# Substitutions in a nanobody against PTS lactose/cellobiose transporter subunit IIA

Target, PTS lactose/cellobiose transporter subunit IIA from Bacillota: MQKNMEHTLNLTMTMILKIGSARSMIAAALAEIAAYRYEAAREKLRQAETELLTAQRLQVRRLIENAKAQRFVHSTLFMNAQSALVNVMGELQMTENLIGAFERWEPEAA

Starting nanobody, numbered sequentially along the chain: QVKLEESGGGLVQAGGSLRLSCAASGRTFSNPAFGWFRQTPGKERELVAAIRWDGSTEHYADSVKGRFTISRDNAKSTVYLQMNSLKPEDTAVYYCAAVDMDSYEMYWGPGTQVTVSS

In silico complex, binder last:
Amino acid sequence: MQKNMEHTLNLTMTMILKIGSARSMIAAALAEIAAYRYEAAREKLRQAETELLTAQRLQVRRLIENAKAQRFVHSTLFMNAQSALVNVMGELQMTENLIGAFERWEPEAA
Amino acid sequence: QVKLEESGGGLVQAGGSLRLSCAASGRTFSNPAFGWFRQTPGKERELVAAIRWDGSTEHYADSVKGRFTISRDNAKSTVYLQMNSLKPEDTAVYYCAAVDMDSYEMYWGPGTQVTVSS
Repeated sequence: MQKNMEHTLNLTMTMILKIGSARSMIAAALAEIAAYRYEAAREKLRQAETELLTAQRLQVRRLIENAKAQRFVHSTLFMNAQSALVNVMGELQMTENLIGAFERWEPEAA
Repeated sequence: QVKLEESGGGLVQAGGSLRLSCAASGRTFSNPAFGWFRQTPGKERELVAAIRWDGSTEHYADSVKGRFTISRDNAKSTVYLQMNSLKPEDTAVYYCAAVDMDSYEMYWGPGTQVTVSS
């Protein structure tokens, strides 16, 4: 009976940690942008994107598993993880935009 | 196959501190992460804090940010939860959990009671 709840916690905890890793990589990219190291910033963003894609696959896997089980499973933790995923994907996009803007103004400032 | 044992729970006055320990033994995971959850009767388990085995990533619930710190000691295969500025609302059974981030196998400890009196 509780094995489905524990499986949901497994996937969701993994999602949260992947999202957290992506946020750390985005923060590191912002520091690189501030130092005019745009290629280093891009590398951090690629790493962040990889973590976010993994978290997104886990989200989809959980949604598919719920549909196959024909169960309505309400999980505050999963809902919070989904919201965090959307937010951090937005942070990634904004940071990519910042690189483009800063390069236009100071392309050789590093 | 993985055995987790919590310790360090007990009764403490509001504003006080406790340090929970979770010793892991048995089969090791290739990509482990550890979490502390807590539960009050009639409610679902709440993730309090989590950490990847390599220490690269930590997560905290909003309700404990700034007050709780998760950490690990690789040599002792032990995960800690330092709980400061405790509130009566932190009263719960605290569970340690380990997960393999690749296979999603998860194991739980038996739990330790934390009671914060006002």

All structures and outcomes described here were computed, and none was confirmed by experiment.

## The CDR2 and CDR3 loops

S56G+S103T changed binder serines in CDR2 and CDR3, neither in steady contact with the target. Applied to the starting parent sequence, the pair was predicted to be highly detrimental to binding. The complex could not be modelled reliably, and the contacts offered no explanation.

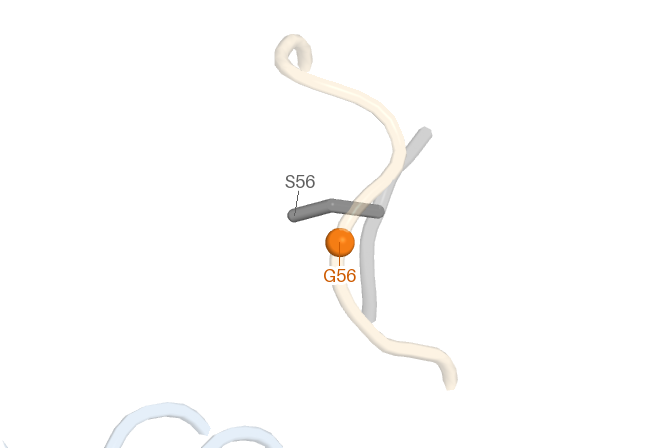
S56G overlaid on the parent's pose, with no target residue close enough to draw; in close-ups, old side chains are gray, new ones orange and target residues blue. Only one of the repeated predictions is pictured each time, with dashes for its possible hydrogen bonds; some don't hold up in repeat predictions, and the text doesn't count them.

A33V+Y104E altered a CDR1 alanine that grazed target M13 and L17, and a CDR3 tyrosine that lay against target L11, T14 and L58 while its backbone hydrogen-bonded to target N10. Under these substitutions, predicted affinity fell sharply. No dependable pose emerged; glutamate may have been a poor substitute for a ring among leucines.

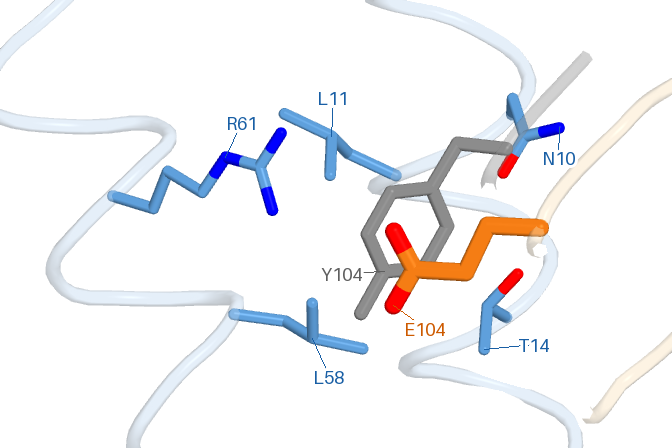
Y104E with target N10, L11, T14, L58 and R61.

In T57K+V99Y, the original CDR2 threonine met target G20 and hydrogen-bonded to target S21, and the CDR3 valine rested on target M13. Evaluation predicted that the pair hurt binding badly. The nanobody's placement was uncertain, perhaps because lysine or tyrosine was too long for a site so close to the target helix.

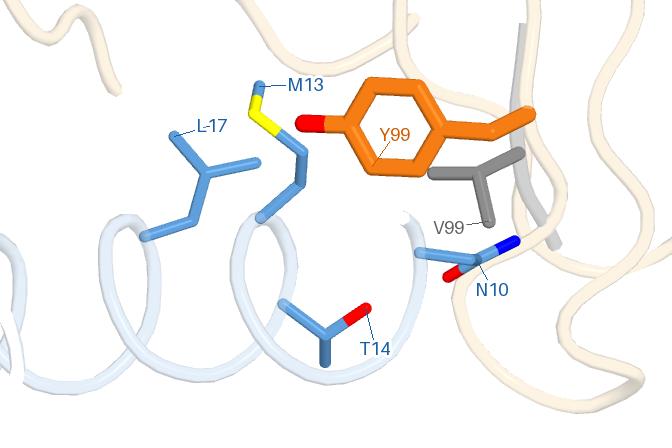
V99Y with target N10, M13, T14 and L17.

## The surface around target M13 and L17

G35S+Y104R replaced a CDR1 glycine that brushed target M13, along with the tyrosine covering target L11, T14 and L58. The combination was predicted to be detrimental to binding. The pose was unresolved, but arginine would have brought positive charge to a largely nonpolar patch near target R61.

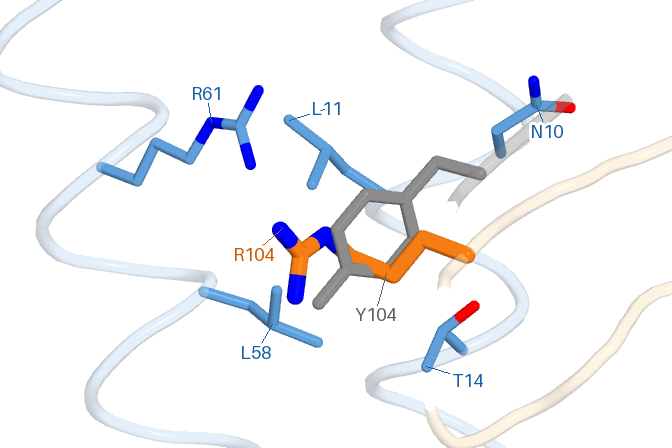
Y104R with target N10, L11, T14, L58 and R61.

A50W+M101D involved a CDR2 alanine seated against target M13 and L17, and a CDR3 methionine spanning target T14, L17 and K18. Modelled affinity dropped steeply, and no credible complex formed. Tryptophan may have crowded the helix, or aspartate may have removed useful nonpolar contact.

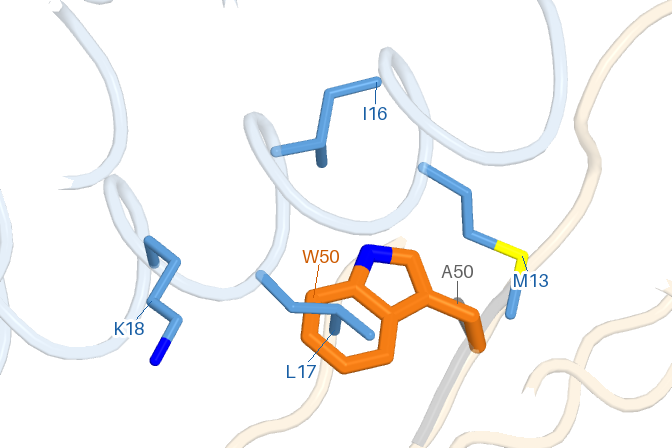
A50W overlaid on the parent's pose, with target M13, I16, L17 and K18.

R52F+T57S changed both CDR2 residues that hydrogen-bonded to target S21; the arginine also contacted target L17 and formed a salt bridge with target E51. In the prediction, the pair severely hurt binding. The pose was unreliable, plausibly because phenylalanine could supply neither the arginine's hydrogen bond nor its charge.

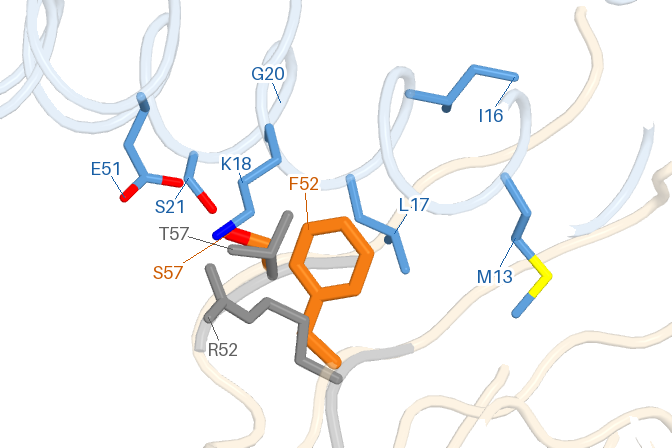
R52F+T57S overlaid on the parent's pose, with target M13, I16, L17, K18, G20, S21 and E51.

A50V+T57V placed valine at the alanine facing target M13 and L17 and the threonine facing target G20 and S21. Applied to this binder, it was predicted to be very unfavorable for binding. No trustworthy arrangement was found; either added bulk at position 50 or the missing hydroxyl at 57 could have contributed.

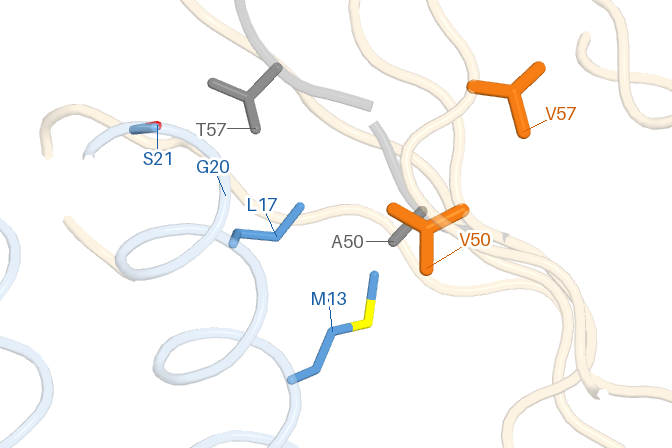
A50V+T57V with target M13, L17, G20 and S21.

G35S+R52Y altered the glycine beside target M13 and the arginine paired with target E51. Computed affinity moved far downward, without a settled pose. Tyrosine can hydrogen-bond but, like phenylalanine, cannot form a salt bridge, so both results were consistent with a need for charge at position 52.

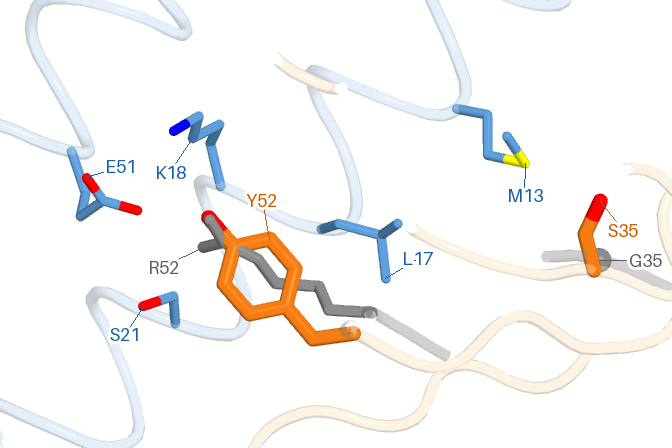
G35S+R52Y with target M13, L17, K18, S21 and E51.

## CDR1 and the neighboring loops

P32I+Y104F exchanged a CDR1 proline that had no steady target contact and the tyrosine lying on target L11, T14 and L58. Evaluation predicted substantial harm to binding. The complex was poorly defined even though the ring remained, so the lost hydroxyl or a loosened CDR1 may have mattered.

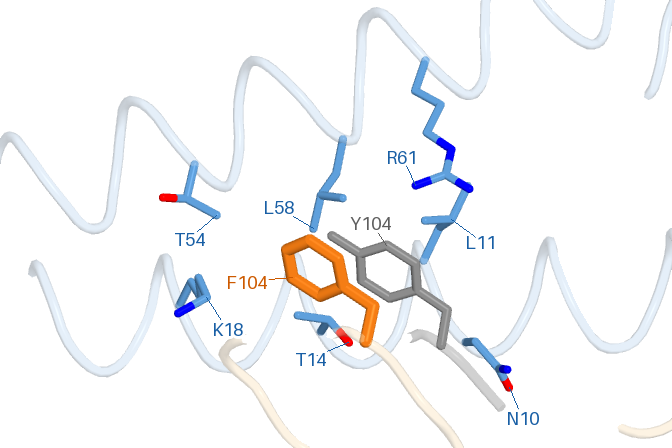
Y104F with target N10, L11, T14, K18, T54, L58 and R61.

G35L+Y104S enlarged the glycine near target M13 and shortened the same tyrosine. The pair was predicted to be strongly detrimental to binding. The nanobody could not be placed with confidence, and serine was probably too small to cover the target leucines.

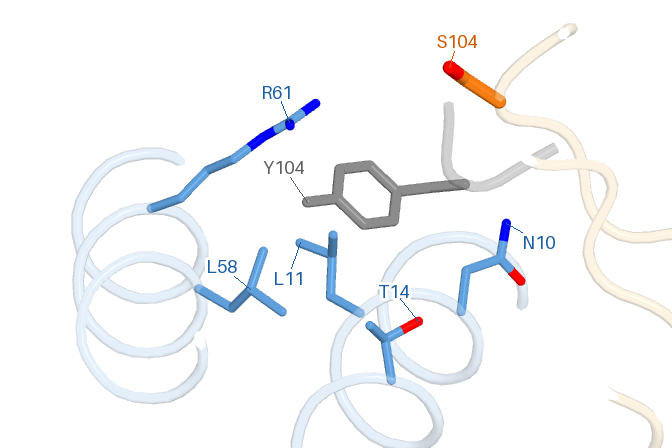
Y104S overlaid on the parent's pose, with target N10, L11, T14, L58 and R61.

N31D+W53L changed a CDR1 asparagine and a CDR2 tryptophan, neither of which steadily touched the target. Predicted affinity rose sharply, and this variant became the parent sequence. Binder D31 lightly contacted target K18, while binder L53 made no steady contact. Binder R52 lost its packing against target L17, and binder T57 its hydrogen bond to target S21. A negative charge near the lysine may have helped, but the contacts hardly explained so large a gain, and neither substitution was tested alone.

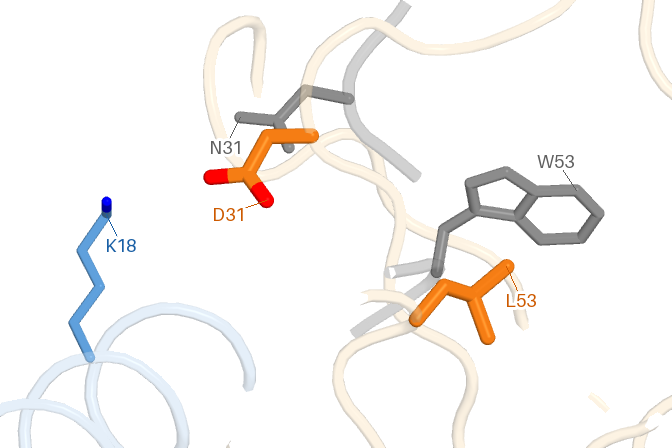
N31D+W53L with target K18.

G35L+V99I replaced the glycine skimming target M13 and the valine that now touched target N10 and M13. The pair was computed to hurt binding relative to the new parent sequence. Binder L35 and framework L47 both gained packing against target M13, whereas binder I99 kept only target N10 and binder M101 lost target K18. The added bulk may have displaced CDR3 contacts instead of supplementing them.

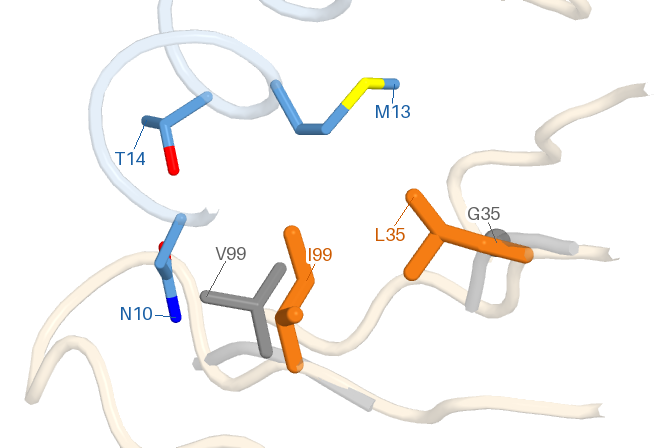
G35L+V99I with target N10, M13 and T14.

## The target L11 and L58 patch and the CDR2 edge

I51D+Y104D put aspartate in place of a CDR2 isoleucine marginally touching target L17 and the tyrosine on target L11, T14 and L58. This was predicted to be detrimental to binding. Binder D104 kept the backbone hydrogen bond to target N10 and formed a salt bridge with target R61, but lost the ring's packing. The charge pair apparently did not compensate, although binder D51, still only grazing target L17, may also have disturbed the fold.

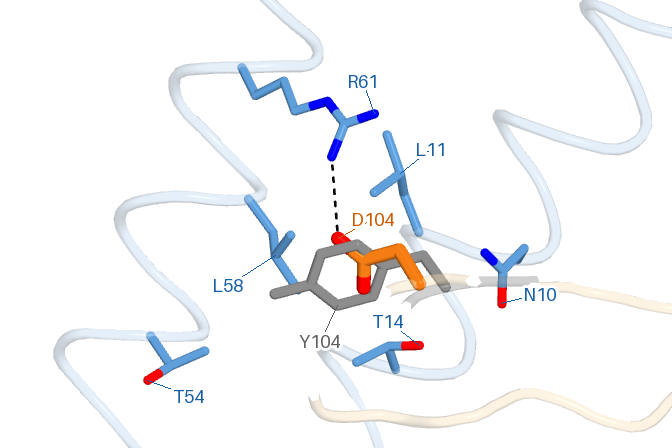
Y104D with target N10, L11, T14, T54, L58 and R61.

F34V+Y104S reduced two aromatic residues, a CDR1 phenylalanine at the fringe of target M13 and the tyrosine on the leucine patch. Modelled affinity declined. Binder S104 hydrogen-bonded to target R61, and binder T57 recovered its bond to target S21. However, the ring's contacts disappeared, as did those of binder V99 with target N10 and binder M106 with target L9. New polar bonds again seemed insufficient to replace packing.

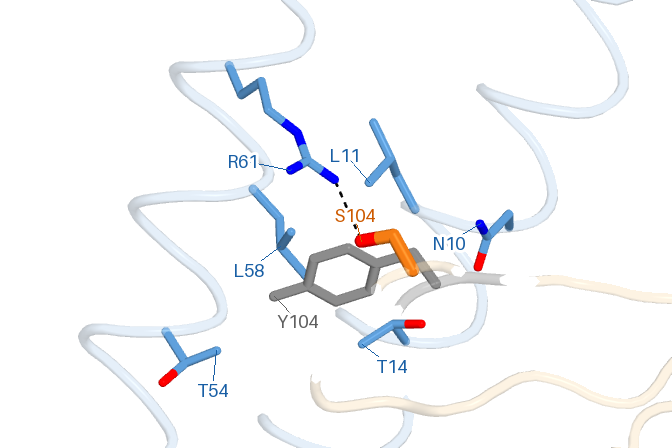
Y104S with target N10, L11, T14, T54, L58 and R61.

T57V+Y104F removed the hydroxyls of the threonine, which now lay against target L17, G20 and S21, and of the tyrosine. Evaluation predicted a large loss of binding. Binder F104 kept the tyrosine's contacts and added target R61, but binder V57 lost target S21, and binder V99 and M106 lost target N10 and L9, respectively. Either hydroxyl may have helped seat the loops, although neither had formed a hydrogen bond to the target in this parent sequence.

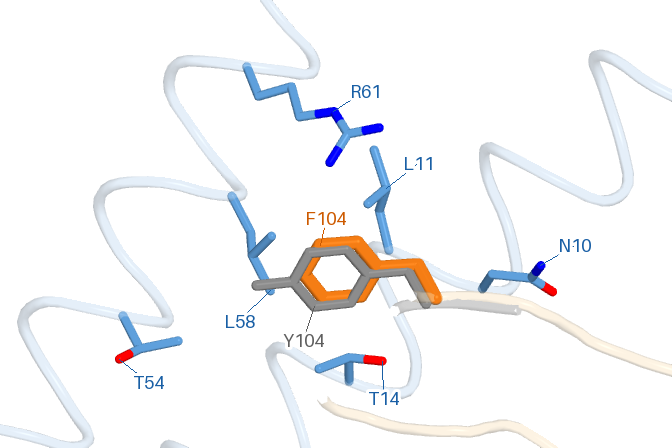
Y104F with target N10, L11, T14, T54, L58 and R61.

S56R+Y104F changed a CDR2 serine now lightly touching target S21 and S24, together with the tyrosine on target L11, T14 and L58. The pair was predicted to be highly detrimental to binding, and its pose was indeterminate. Every variant carrying F104 had fared poorly, suggesting that a ring alone was insufficient, though each included another substitution.

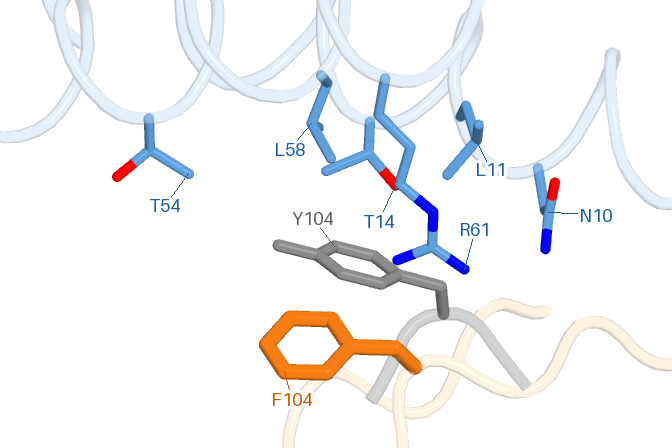
Y104F overlaid on the parent's pose, with target N10, L11, T14, T54, L58 and R61.

G35E+T57V altered the glycine next to target M13 and the threonine against target L17, G20 and S21. Computed affinity fell steeply, leaving no reliable complex. Glutamate may have buried a charge beside the methionine, while valine again removed the hydroxyl facing target S21.

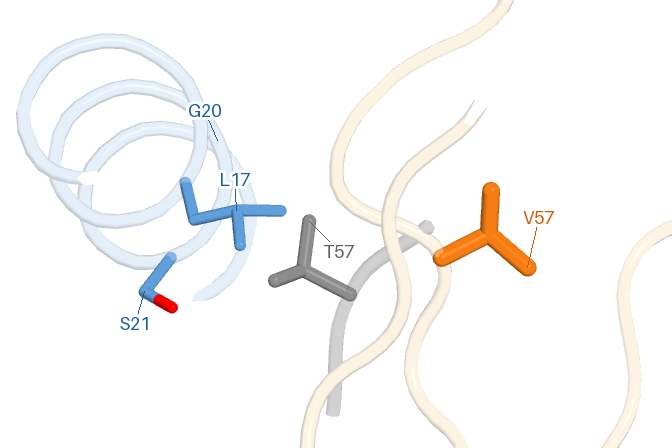
T57V overlaid on the parent's pose, with target L17, G20 and S21.

## CDR3 along target N10 to T14

D54G+V99L replaced a CDR2 aspartate without steady target contact and the valine touching target N10 and M13. Evaluation predicted that the pair helped binding, and it was carried into the parent sequence. Binder L99 retained both contacts and reached target T14, while binder G54 stayed clear of the target. Binder R52 regained target L17, and binder T57 its hydrogen bond to target S21. Leucine may have filled the site better than isoleucine or tyrosine, or glycine may have let CDR2 settle; their contributions were not separated.

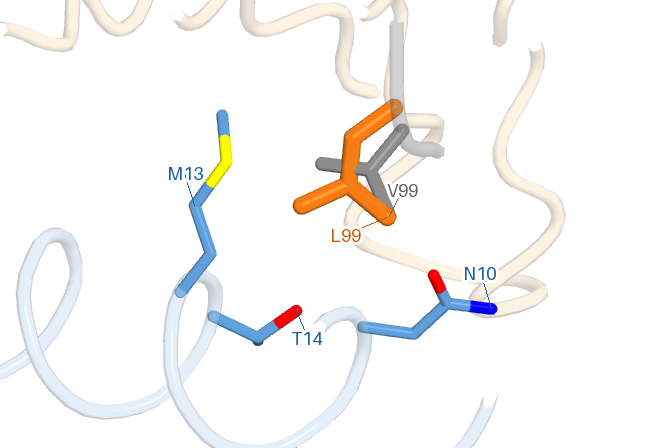
V99L with target N10, M13 and T14.

L99P+Y104R changed the leucine spanning target N10, M13 and T14 and the tyrosine on the adjacent patch. It was predicted to be severely detrimental to binding. The pose shifted: binder P99 retained only target M13, and binder M101 lost target K18. Binder R104 contacted target H7 and L11, lacked the backbone bond to target N10 and sat near the like charge of target R61. Repulsion and a proline-constrained loop were both plausible causes.

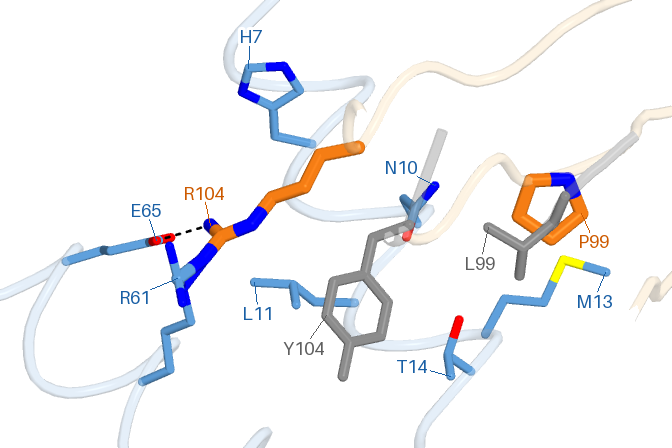
L99P+Y104R with target H7, N10, L11, M13, T14, R61 and E65.

## The resulting complex

The best design carried N31D+W53L+D54G+V99L. It had a confidently modelled interface and was predicted to bind far better than the starting nanobody.

Its sequence was: QVKLEESGGGLVQAGGSLRLSCAASGRTFSDPAFGWFRQTPGKERELVAAIRLGGSTEHYADSVKGRFTISRDNAKSTVYLQMNSLKPEDTAVYYCAALDMDSYEMYWGPGTQVTVSS

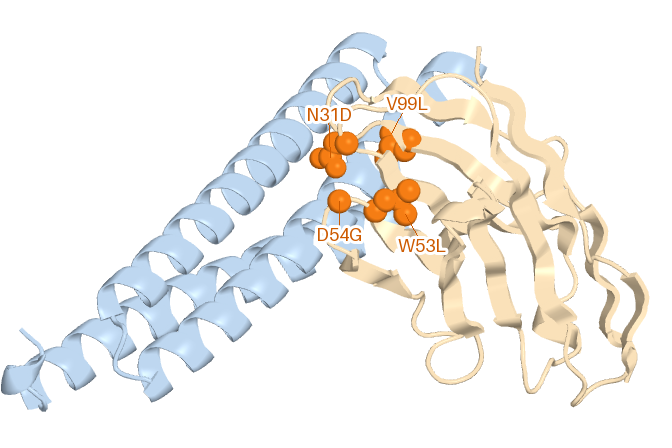
The whole final complex, with the target pale blue, the binder pale orange and side chains that differ from the start as orange spheres.

## What the predictions favored against this target

The predictions favored nonpolar coverage of the target helix from L9 to L17. In the binder's CDR3, L99 covered target N10, M13 and T14, M101 spanned target T14, L17 and K18, and M106 met target L9 and N10. Binder F37, L47, H59 and W108 completed the surface, though they were never varied. Tyrosine was preferred at binder position 104, with its ring on target L11, T14 and L58 and its backbone bonded to target N10. Every variant replacing it fared worse, even those that made polar bonds to target R61.

In CDR2, the predictions favored arginine at 52 for target E51 and S21, despite its proximity to target K18, and threonine at 57 for target G20 and S21. Both improvements included substitutions outside the steady contacts, at binder positions 31, 53 and 54, so the periphery also merited attention.

Changes to avoid, on these predictions, included enlarging binder G35 or A50, putting tyrosine, isoleucine or proline at 99, and introducing charge at 101 or 104. Because all substitutions were made in pairs, these preferences for individual positions remained inferences.